# A nanobody against a helical surface of a DUF3786 protein

The starting design was a 118-residue nanobody (VHH) set against the helices of a DUF3786 domain-containing protein from Methanomicrobia.

Target sequence: MATLTHGGEYACAFELKLLDWERYSHDEDTDIKTVPLGEAYTLWVKYRMELRVGDGILYKSAKETTLVLEDIKRLIEELQQLADGSKDEVAFDPIEPDFGLVIRRLSKSSLIFDVDVWIDFPNQVSCFYGGYGPGLYFWVDASDIERFASQLGAELHAIFYGMKREEI

Starting nanobody: QVQLQESGGGLVQAGGSLRLSCAASAAVSSFGIVGWYRQAPGKERAAAAAAIGKGTTWAADSVKGRFTISRDNAKNTVYLQMNSLKPEDTAVYYCAAIVGYVPPLDYWGQGTQVTVSS

Predicted complex (target, then binder):
């Protein structure tokens, strides 16, 4: 479980659970089994997400959805750059998003970042005009961001290497 | 170009302990993932334990509480402390790493044999 939160009583949290992966080829003539694991846009990671306030669940995904590995890689890299100070903003812009995420340094002298996370329902695009889809706005620090990035990395690692036994 | 060299494998009695070492030719602090991966006879390679980022560790359920991974940045060495060893832990153990947080891992050692006798 990867959790973006500052913690404390009644803390807001954004959680991602990376579950498994599957492979697709957009070229119907290509046997996906012959494509290297690192080939771009062929590996899609199943995930679930939650938005929480303290012990309360504001939103929980009902079904697994997917993100392409390259978008997760880019998210992790940009989160590390945000935490180390080489960036001031991350705006997550994946292929086929089910949620939006923007993290910004609050001010140039601040060690605090604001987090804006929301659910991107297909029939709720207009919620950005004053919309009513589930979302959270809260603050984190650089160590919270670094922990979130490393937790995402750990979940990917578990998906790729975490099988205890191959059953034939 | 990074080279990883394992040491510390061998034969040990069930219930015993071993400490594996992985010497790196580059700073271990530069690795986003570094860990120990094992391949038992007739099985696919699987992770035993890994360190991700600055403070996150991961361990397979079969070794949790028994195996501990650590980094020594001053010595450019990664350790795997293996306690309460079982015959099922018999495998070739590989050290592997990547600079980023995203698999597949780029750098692999040659492996060291661990054999746990009944």
């Amino acid at each position: 479980m990867a959790t973006l939160t500052h913690g404390g009583e009644y803390a807001c949290a954004f959680e991602l659970k990376l579950l498994d992966w599957e492979r697709y080829s957009h070229d119907e003539d290509t046997d996906i089994k012959t494509v290297p694991l690192g080939e771009a846009y062929t590996l899609w990671v199943k995930y679930r997400m939650e938005l929480r306030v303290g012990d309360g669940i504001l939103y929980k995904s009902a079904k697994e959805t997917t993100l392409v590995l390259e978008d997760i890689k880019r998210l992790i890299e940009e989160l590390q750059q945000l935490a180390d100070g080489s960036k001031d903003e991350v705006a997550f812009d994946p292929i086929e998003p089910d949620f939006g995420l923007v993290i910004r340094r609050l001010s140039k002298s601040s060690l605090i970042f604001d987090v804006d996370v929301w659910i991107d329902f297909p029939n709720q695009v207009s919620c950005f005009y004053g919309g009513y889809g589930p979302g959270l706005y809260f603050w984190v620090d650089a160590s919270d961001i670094e922990r979130f990035a490393s937790q995402l990395g750990a979940e990917l690692h578990a998906i790729f290497y975490g099988m205890k036994r191959e059953e034939i | 170009q990074v080279q990883l060299q394992e040491s510390g494998g061998g034969l040990v009695q069930a219930g015993g302990s071993l400490r594996l070492s992985c010497a790196a030719s580059a700073a271990v602090s530069s690795f986003g993932i570094v860990g120990w991966y094992r391949q038992a006879p007739g099985k696919e390679r699987a992770a035993a334990a890994a360190a991700i980022g600055k403070g996150t560790t991961w361990a397979a359920d079969s070794v949790k509480g028994r195996f501990t991974i650590s980094r020594d940045n001053a010595k450019n060495t990664v350790y795997l402390q293996m306690n309460s060893l079982k015959p099922e832990d018999t495998a070739v153990y590989y050290c592997a790493a990547i600079v980023g947080y995203v698999p597949p891992l780029d750098y692999w050692g040659q492996g060291t044999q661990v054999t746990v006798s009944s």

Computation, rather than experiment, lies behind every structure and binding outcome described here. Residues are numbered sequentially along each chain, not by an antibody scheme.

The nanobody engaged the target with two loops and its framework. CDR3 lay across target K73, I76 and Q80 and reached a helical stretch beginning at E146, which CDR2 met from S150 to G162. Framework residues Y37, A47 and W108 gathered around target Y161. Each step made one mutation in the incumbent, the best design so far.

## Along the CDR2 and CDR3 loops

In step 1, I to E at position 52 appeared highly detrimental to predicted binding. This CDR2 isoleucine had rested on target S150, G153 and A154, and the mutant could not be placed reliably. Those small residues offer no countercharge, so the likely cost was stripping water from a carboxylate where a nonpolar side chain had sat.

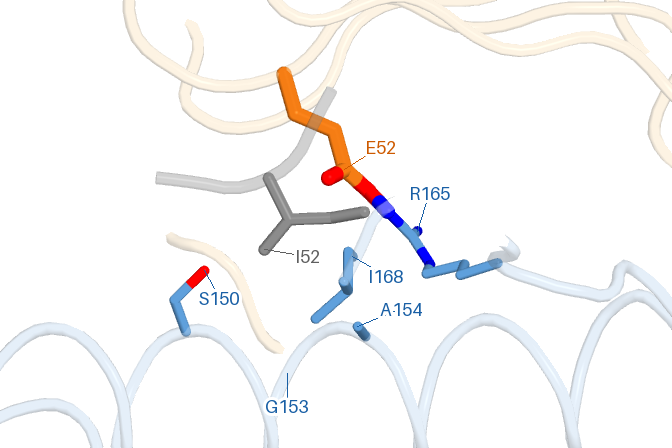
I to E at position 52 near target S150, G153 and A154, with the old side chain gray, the new one orange and target residues blue. These views use one predicted model apiece and draw its polar contacts as dashes; a bond that most other predictions lack is treated as absent in the text.

In step 2, G to R at position 100 likely made the nanobody a far looser binder than the incumbent, according to the prediction. The CDR3 glycine had no lasting contact with the target, yet arginine left the binding arrangement uncertain. Lost contacts could not explain this; the loop may have needed glycine's small size or backbone freedom.

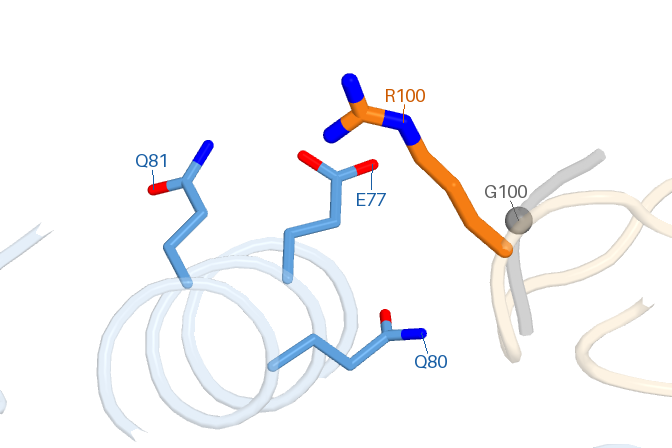
G to R at position 100, with target E77, Q80 and Q81.

Carrying L to F at position 105, the nanobody of step 3 was predicted to be a much weaker binder than the incumbent. The CDR3 leucine had lain against target Y161 and hydrogen-bonded to it through its backbone. No dependable complex emerged with phenylalanine, whose rigid ring perhaps did not fit among the framework residues already surrounding that tyrosine.

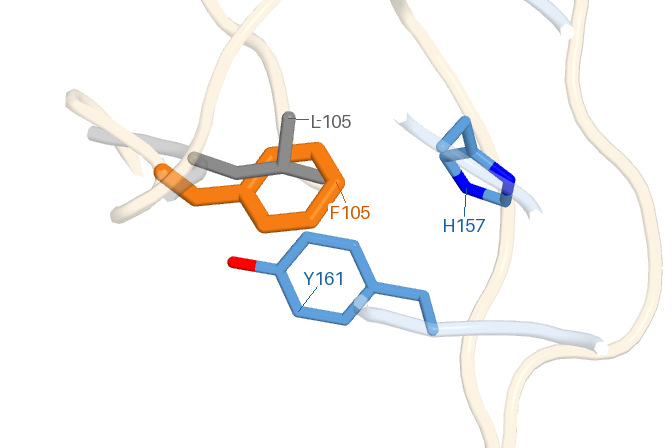
L to F at position 105, with target H157 and Y161.

With Y to F at position 101 in place, computed binding in step 4 was far weaker than for the incumbent. The CDR3 tyrosine had spanned target I76, Q80, A149 and S150 and formed a hydrogen bond to E146. Phenylalanine lacks only the hydroxyl, yet gave no convincing fit, suggesting that this polar tip helped anchor the loop.

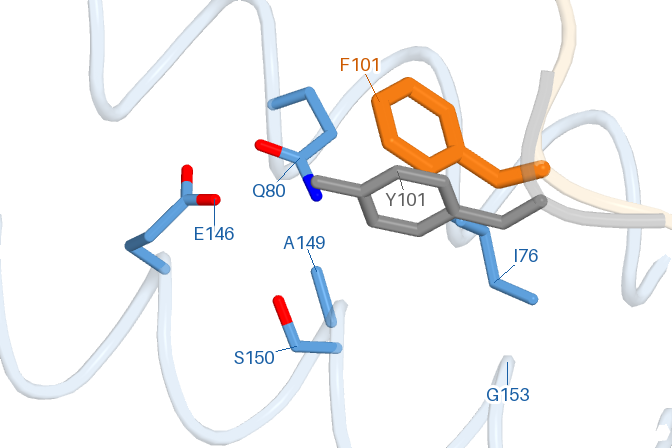
Y to F at position 101, with target I76, Q80, E146, A149 and S150.

In step 5, V to D at position 99 appeared highly beneficial to predicted binding, and the mutant became the incumbent. Neither residue at this CDR3 position touched the target consistently, but binder P104 now settled against target F160. The effect was presumably indirect: aspartate may have favored a suitable loop shape or tolerated solvent better than valine.

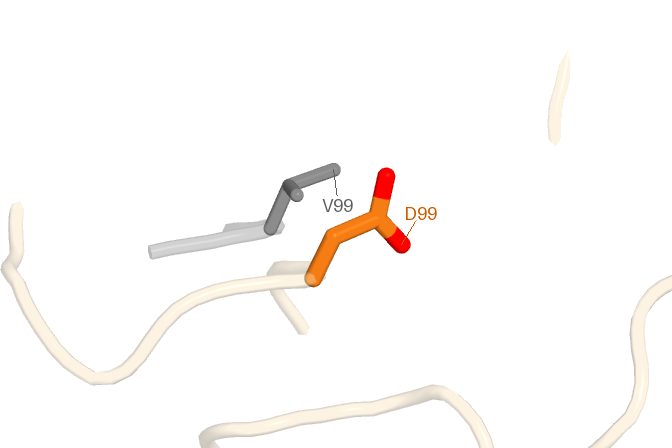
V to D at position 99, with no target residue close enough to be drawn.

## Around target E146 and S150

In step 6, K to Q at position 54 likely made the nanobody a looser binder than the incumbent, as modelled. In the incumbent, this CDR2 lysine leaned on target E146 and made a backbone hydrogen bond to it. Glutamine only grazed E146, and the lost contact may have contributed to the decline.

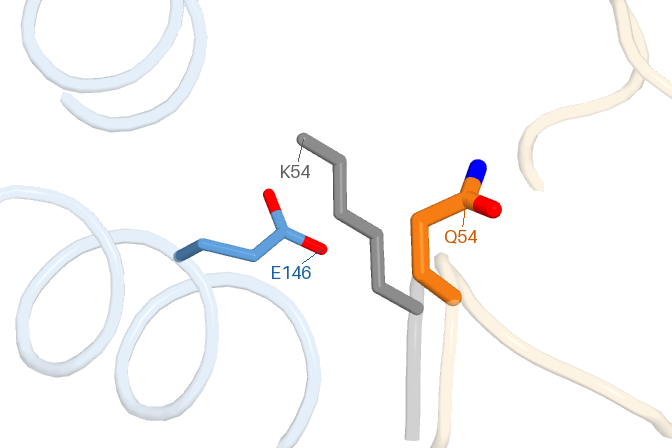
K to Q at position 54, with target E146.

Carrying Y to G at position 101, the nanobody of step 7 was expected to bind far more weakly than the incumbent. The tyrosine had nestled among target I76, Q80, E146, A149 and S150, hydrogen-bonding to E146 and, through its backbone, to Q80. The mutant had no well-defined placement, plausibly because glycine both emptied that space and loosened the loop.

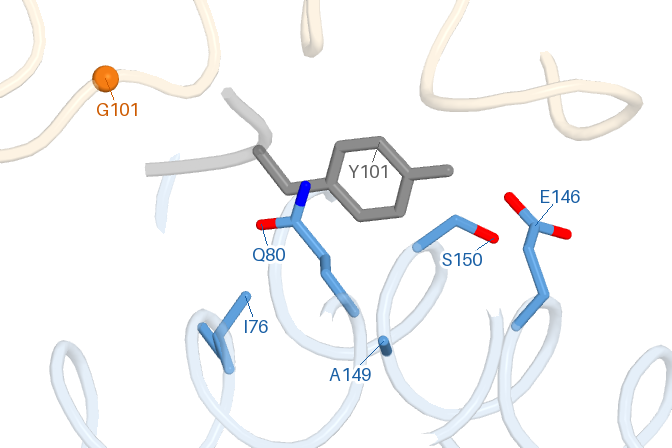
Y to G at position 101, laid onto the earlier design's pose, with target I76, Q80, E146, A149 and S150.

With K to R at position 54 in place, predicted binding in step 8 was weaker than for the incumbent. Arginine preserved both the packing against target E146 and the backbone hydrogen bond, so the contacts did not account for the result. Keeping a positive charge beside that glutamate was evidently not enough.

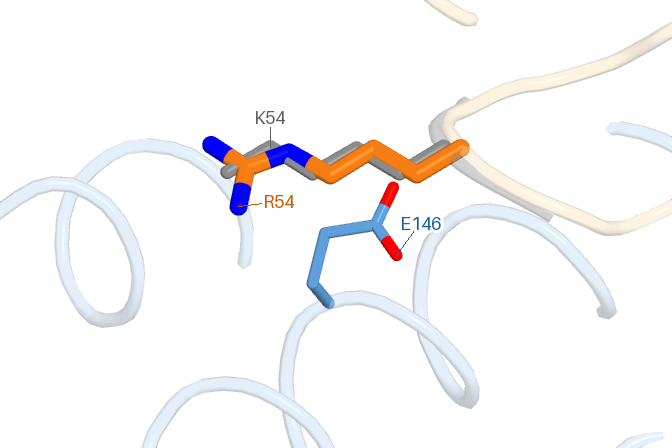
K to R at position 54, with target E146.

If T to E at position 56 went ahead, the step 9 prediction indicated, the incumbent would remain the better binder. Glutamate still touched target S150 and Q151 but lacked threonine's hydrogen bond to S150. Elsewhere in CDR2, I52 traded target S150 for H157, and K54 lost its backbone bond to target E146. The short hydroxyl side chain seemed to have held the loop in register.

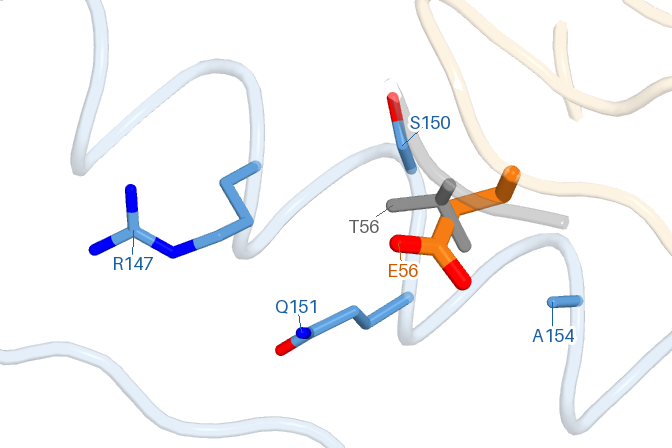
T to E at position 56, with target R147, S150, Q151 and A154.

## Loop shape against the helices

In step 10, P to L at position 103 appeared severely detrimental to computed binding. The CDR3 proline had covered target L156 and F160, and no trustworthy complex was found with leucine. Since leucine is also nonpolar, this patch probably depended on proline's compact shape or backbone restraint as well.

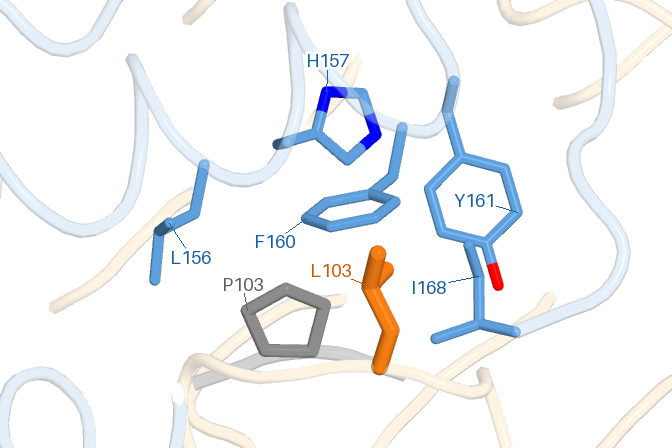
P to L at position 103, with target L156, H157, F160 and Y161.

In step 11, G to L at position 53 was predicted to make the nanobody a far looser binder than the incumbent. The CDR2 glycine had just brushed target E146 and S150, whereas the mutant's position on the target was unresolved. There may have been no room for a side chain where the loop passed the helix.

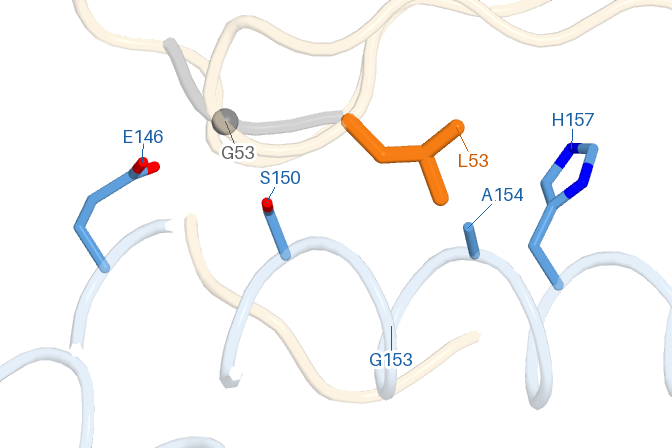
G to L at position 53, laid onto the earlier design's pose, with target E146, S150, G153 and A154.

Carrying Y to T at position 101, the nanobody of step 12 was modelled as a much weaker binder than the incumbent. Tyrosine had bridged from target I76 and Q80 to E146, A149 and S150, and threonine yielded no credible arrangement. A hydroxyl alone seemed insufficient without the ring that filled the gap and carried it to E146.

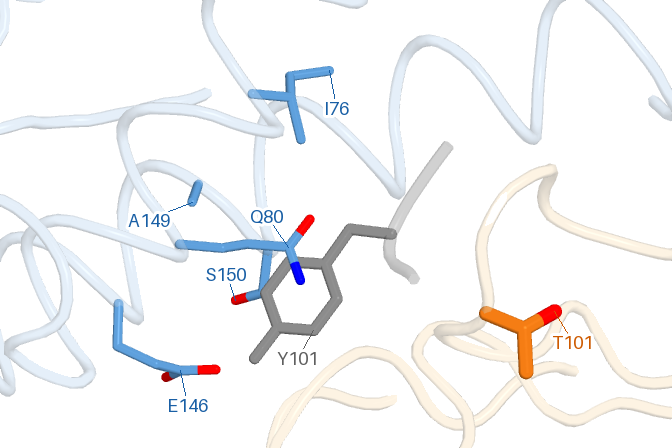
Y to T at position 101, laid onto the earlier design's pose, with target I76, Q80, E146, A149 and S150.

With P to Q at position 104 in place, expected binding in step 13 was far weaker than for the incumbent. This CDR3 proline had met target F160 since step 5, and the mutant could not be seated with any certainty. A flexible, polar side chain probably sacrificed both nonpolar contact and loop stiffness.

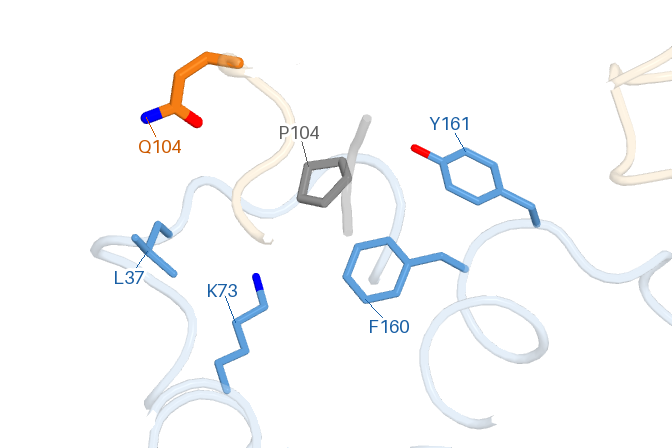
P to Q at position 104, laid onto the earlier design's pose, with target L37, K73, F160 and Y161.

If V to W at position 102 went ahead, by the step 14 prediction, the incumbent would be much the better binder. Tryptophan kept valine's contacts with target K73 and I76 and added E77, but binder P104 came away from target F160. The large ring may have displaced CDR3, enlarging one contact at the expense of the loop's overall fit.

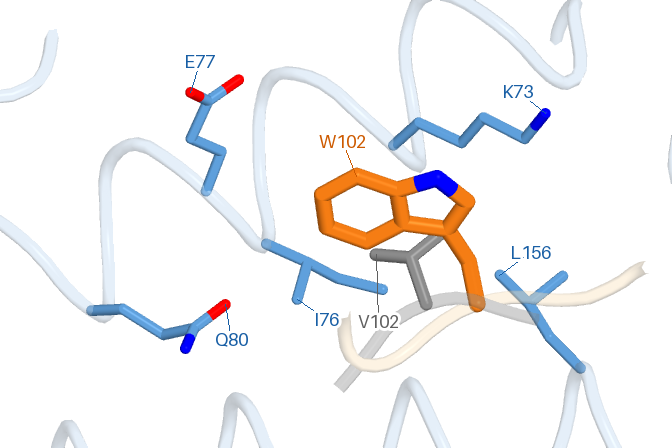
V to W at position 102, with target K73, I76, E77, Q80 and L156.

In step 15, I to G at position 98 appeared beneficial to predicted binding, and it joined D99 in a new incumbent. Neither isoleucine nor glycine held a stable contact with the target, so the interface offered no direct explanation. Glycine may have relieved crowding or backbone strain near the base of CDR3.

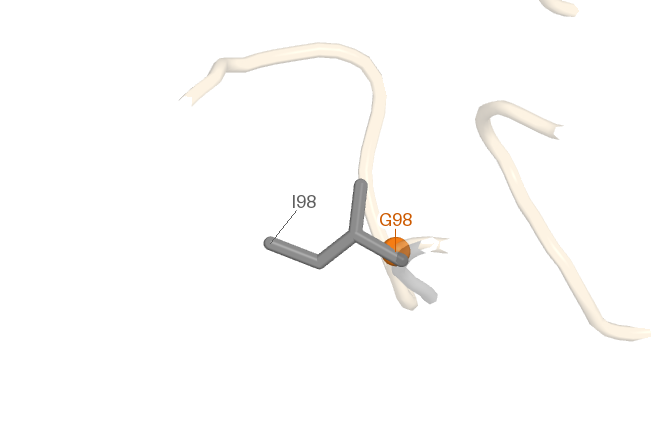
I to G at position 98, with no target residue close enough to be drawn.

## The target surface from E146 to Y161

In step 16, A to H at position 50 likely made the nanobody a far looser binder than the incumbent, as computed. The CDR2 alanine had sat against target H157, which binder Y37 and W58 also flanked. Histidine gave no reliable binding geometry, suggesting that this enclosed spot had little room beyond a methyl group.

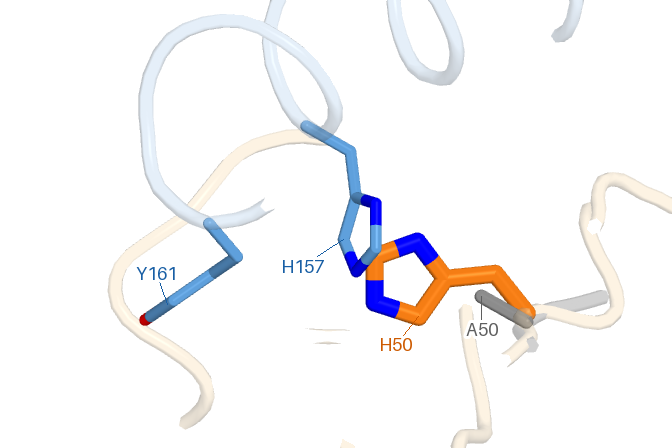
A to H at position 50, laid onto the earlier design's pose, with target H157 and Y161.

Carrying K to L at position 54, the nanobody of step 17 was predicted to bind about as well as the incumbent, which was retained. Leucine kept the backbone hydrogen bond and the packing against target E146, implying that a positive charge was dispensable. Why it was tolerated when arginine, tried on the previous incumbent, was not remained unclear from their matching contacts.

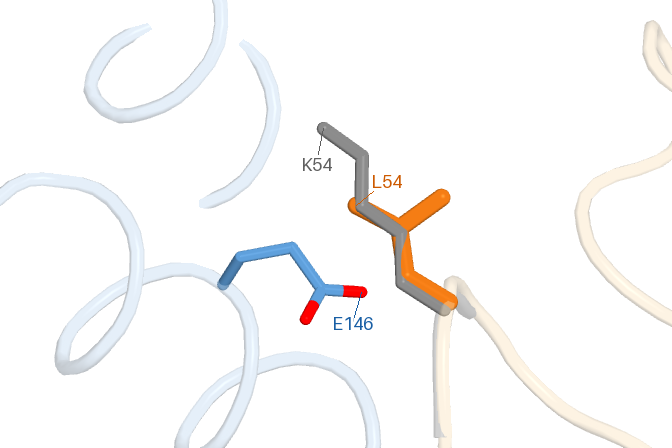
K to L at position 54, with target E146.

With P to I at position 103 in place, modelled binding in step 18 was weaker than for the incumbent. Isoleucine still covered target L156 and F160, and it added contact with Y161 and a backbone hydrogen bond to K73. Taken with the leucine result, this suggested that proline's control of loop shape was worth more than extra contacts.

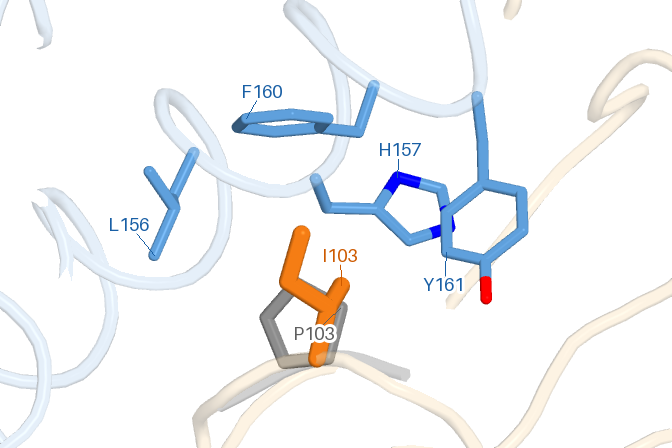
P to I at position 103, with target L156, H157, F160 and Y161.

## The interface as a whole

The best design carried V to D at position 99 and I to G at position 98. It was predicted to bind far better than the starting nanobody, and its interface was modelled with confidence.

Final nanobody: QVQLQESGGGLVQAGGSLRLSCAASAAVSSFGIVGWYRQAPGKERAAAAAAIGKGTTWAADSVKGRFTISRDNAKNTVYLQMNSLKPEDTAVYYCAAGDGYVPPLDYWGQGTQVTVSS

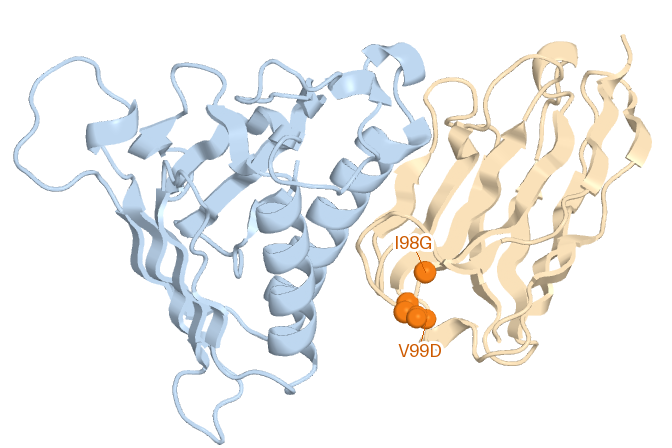
The whole final complex, with the target pale blue, the binder pale orange and the side chains that differ from the start as orange spheres.

In the binder's CDR3, the predictions favored a tyrosine at 101, with its ring against target I76, Q80, A149 and S150 and its hydroxyl at E146. They preferred a compact valine at 102 against target K73 and I76, and prolines at 103 and 104 over the L156 and F160 patch. Leucine was favored at 105, where it enclosed target Y161 with framework Y37, A47 and W108, which were never varied. Both gains came at positions without steady target contact, from glycine at 98 and aspartate at 99.

In CDR2, the predictions favored small residues at 50 and 53, a nonpolar isoleucine at 52, and threonine at 56 to hydrogen-bond with target S150. Lysine or leucine served at 54, while the untested W58 covered target H157, A158 and G162. The predictions argued against glutamate at binder positions 52 and 56, glutamine or arginine at 54, added bulk at 50, 53, 100, 102 or 105, and replacing Y101, P103 or P104.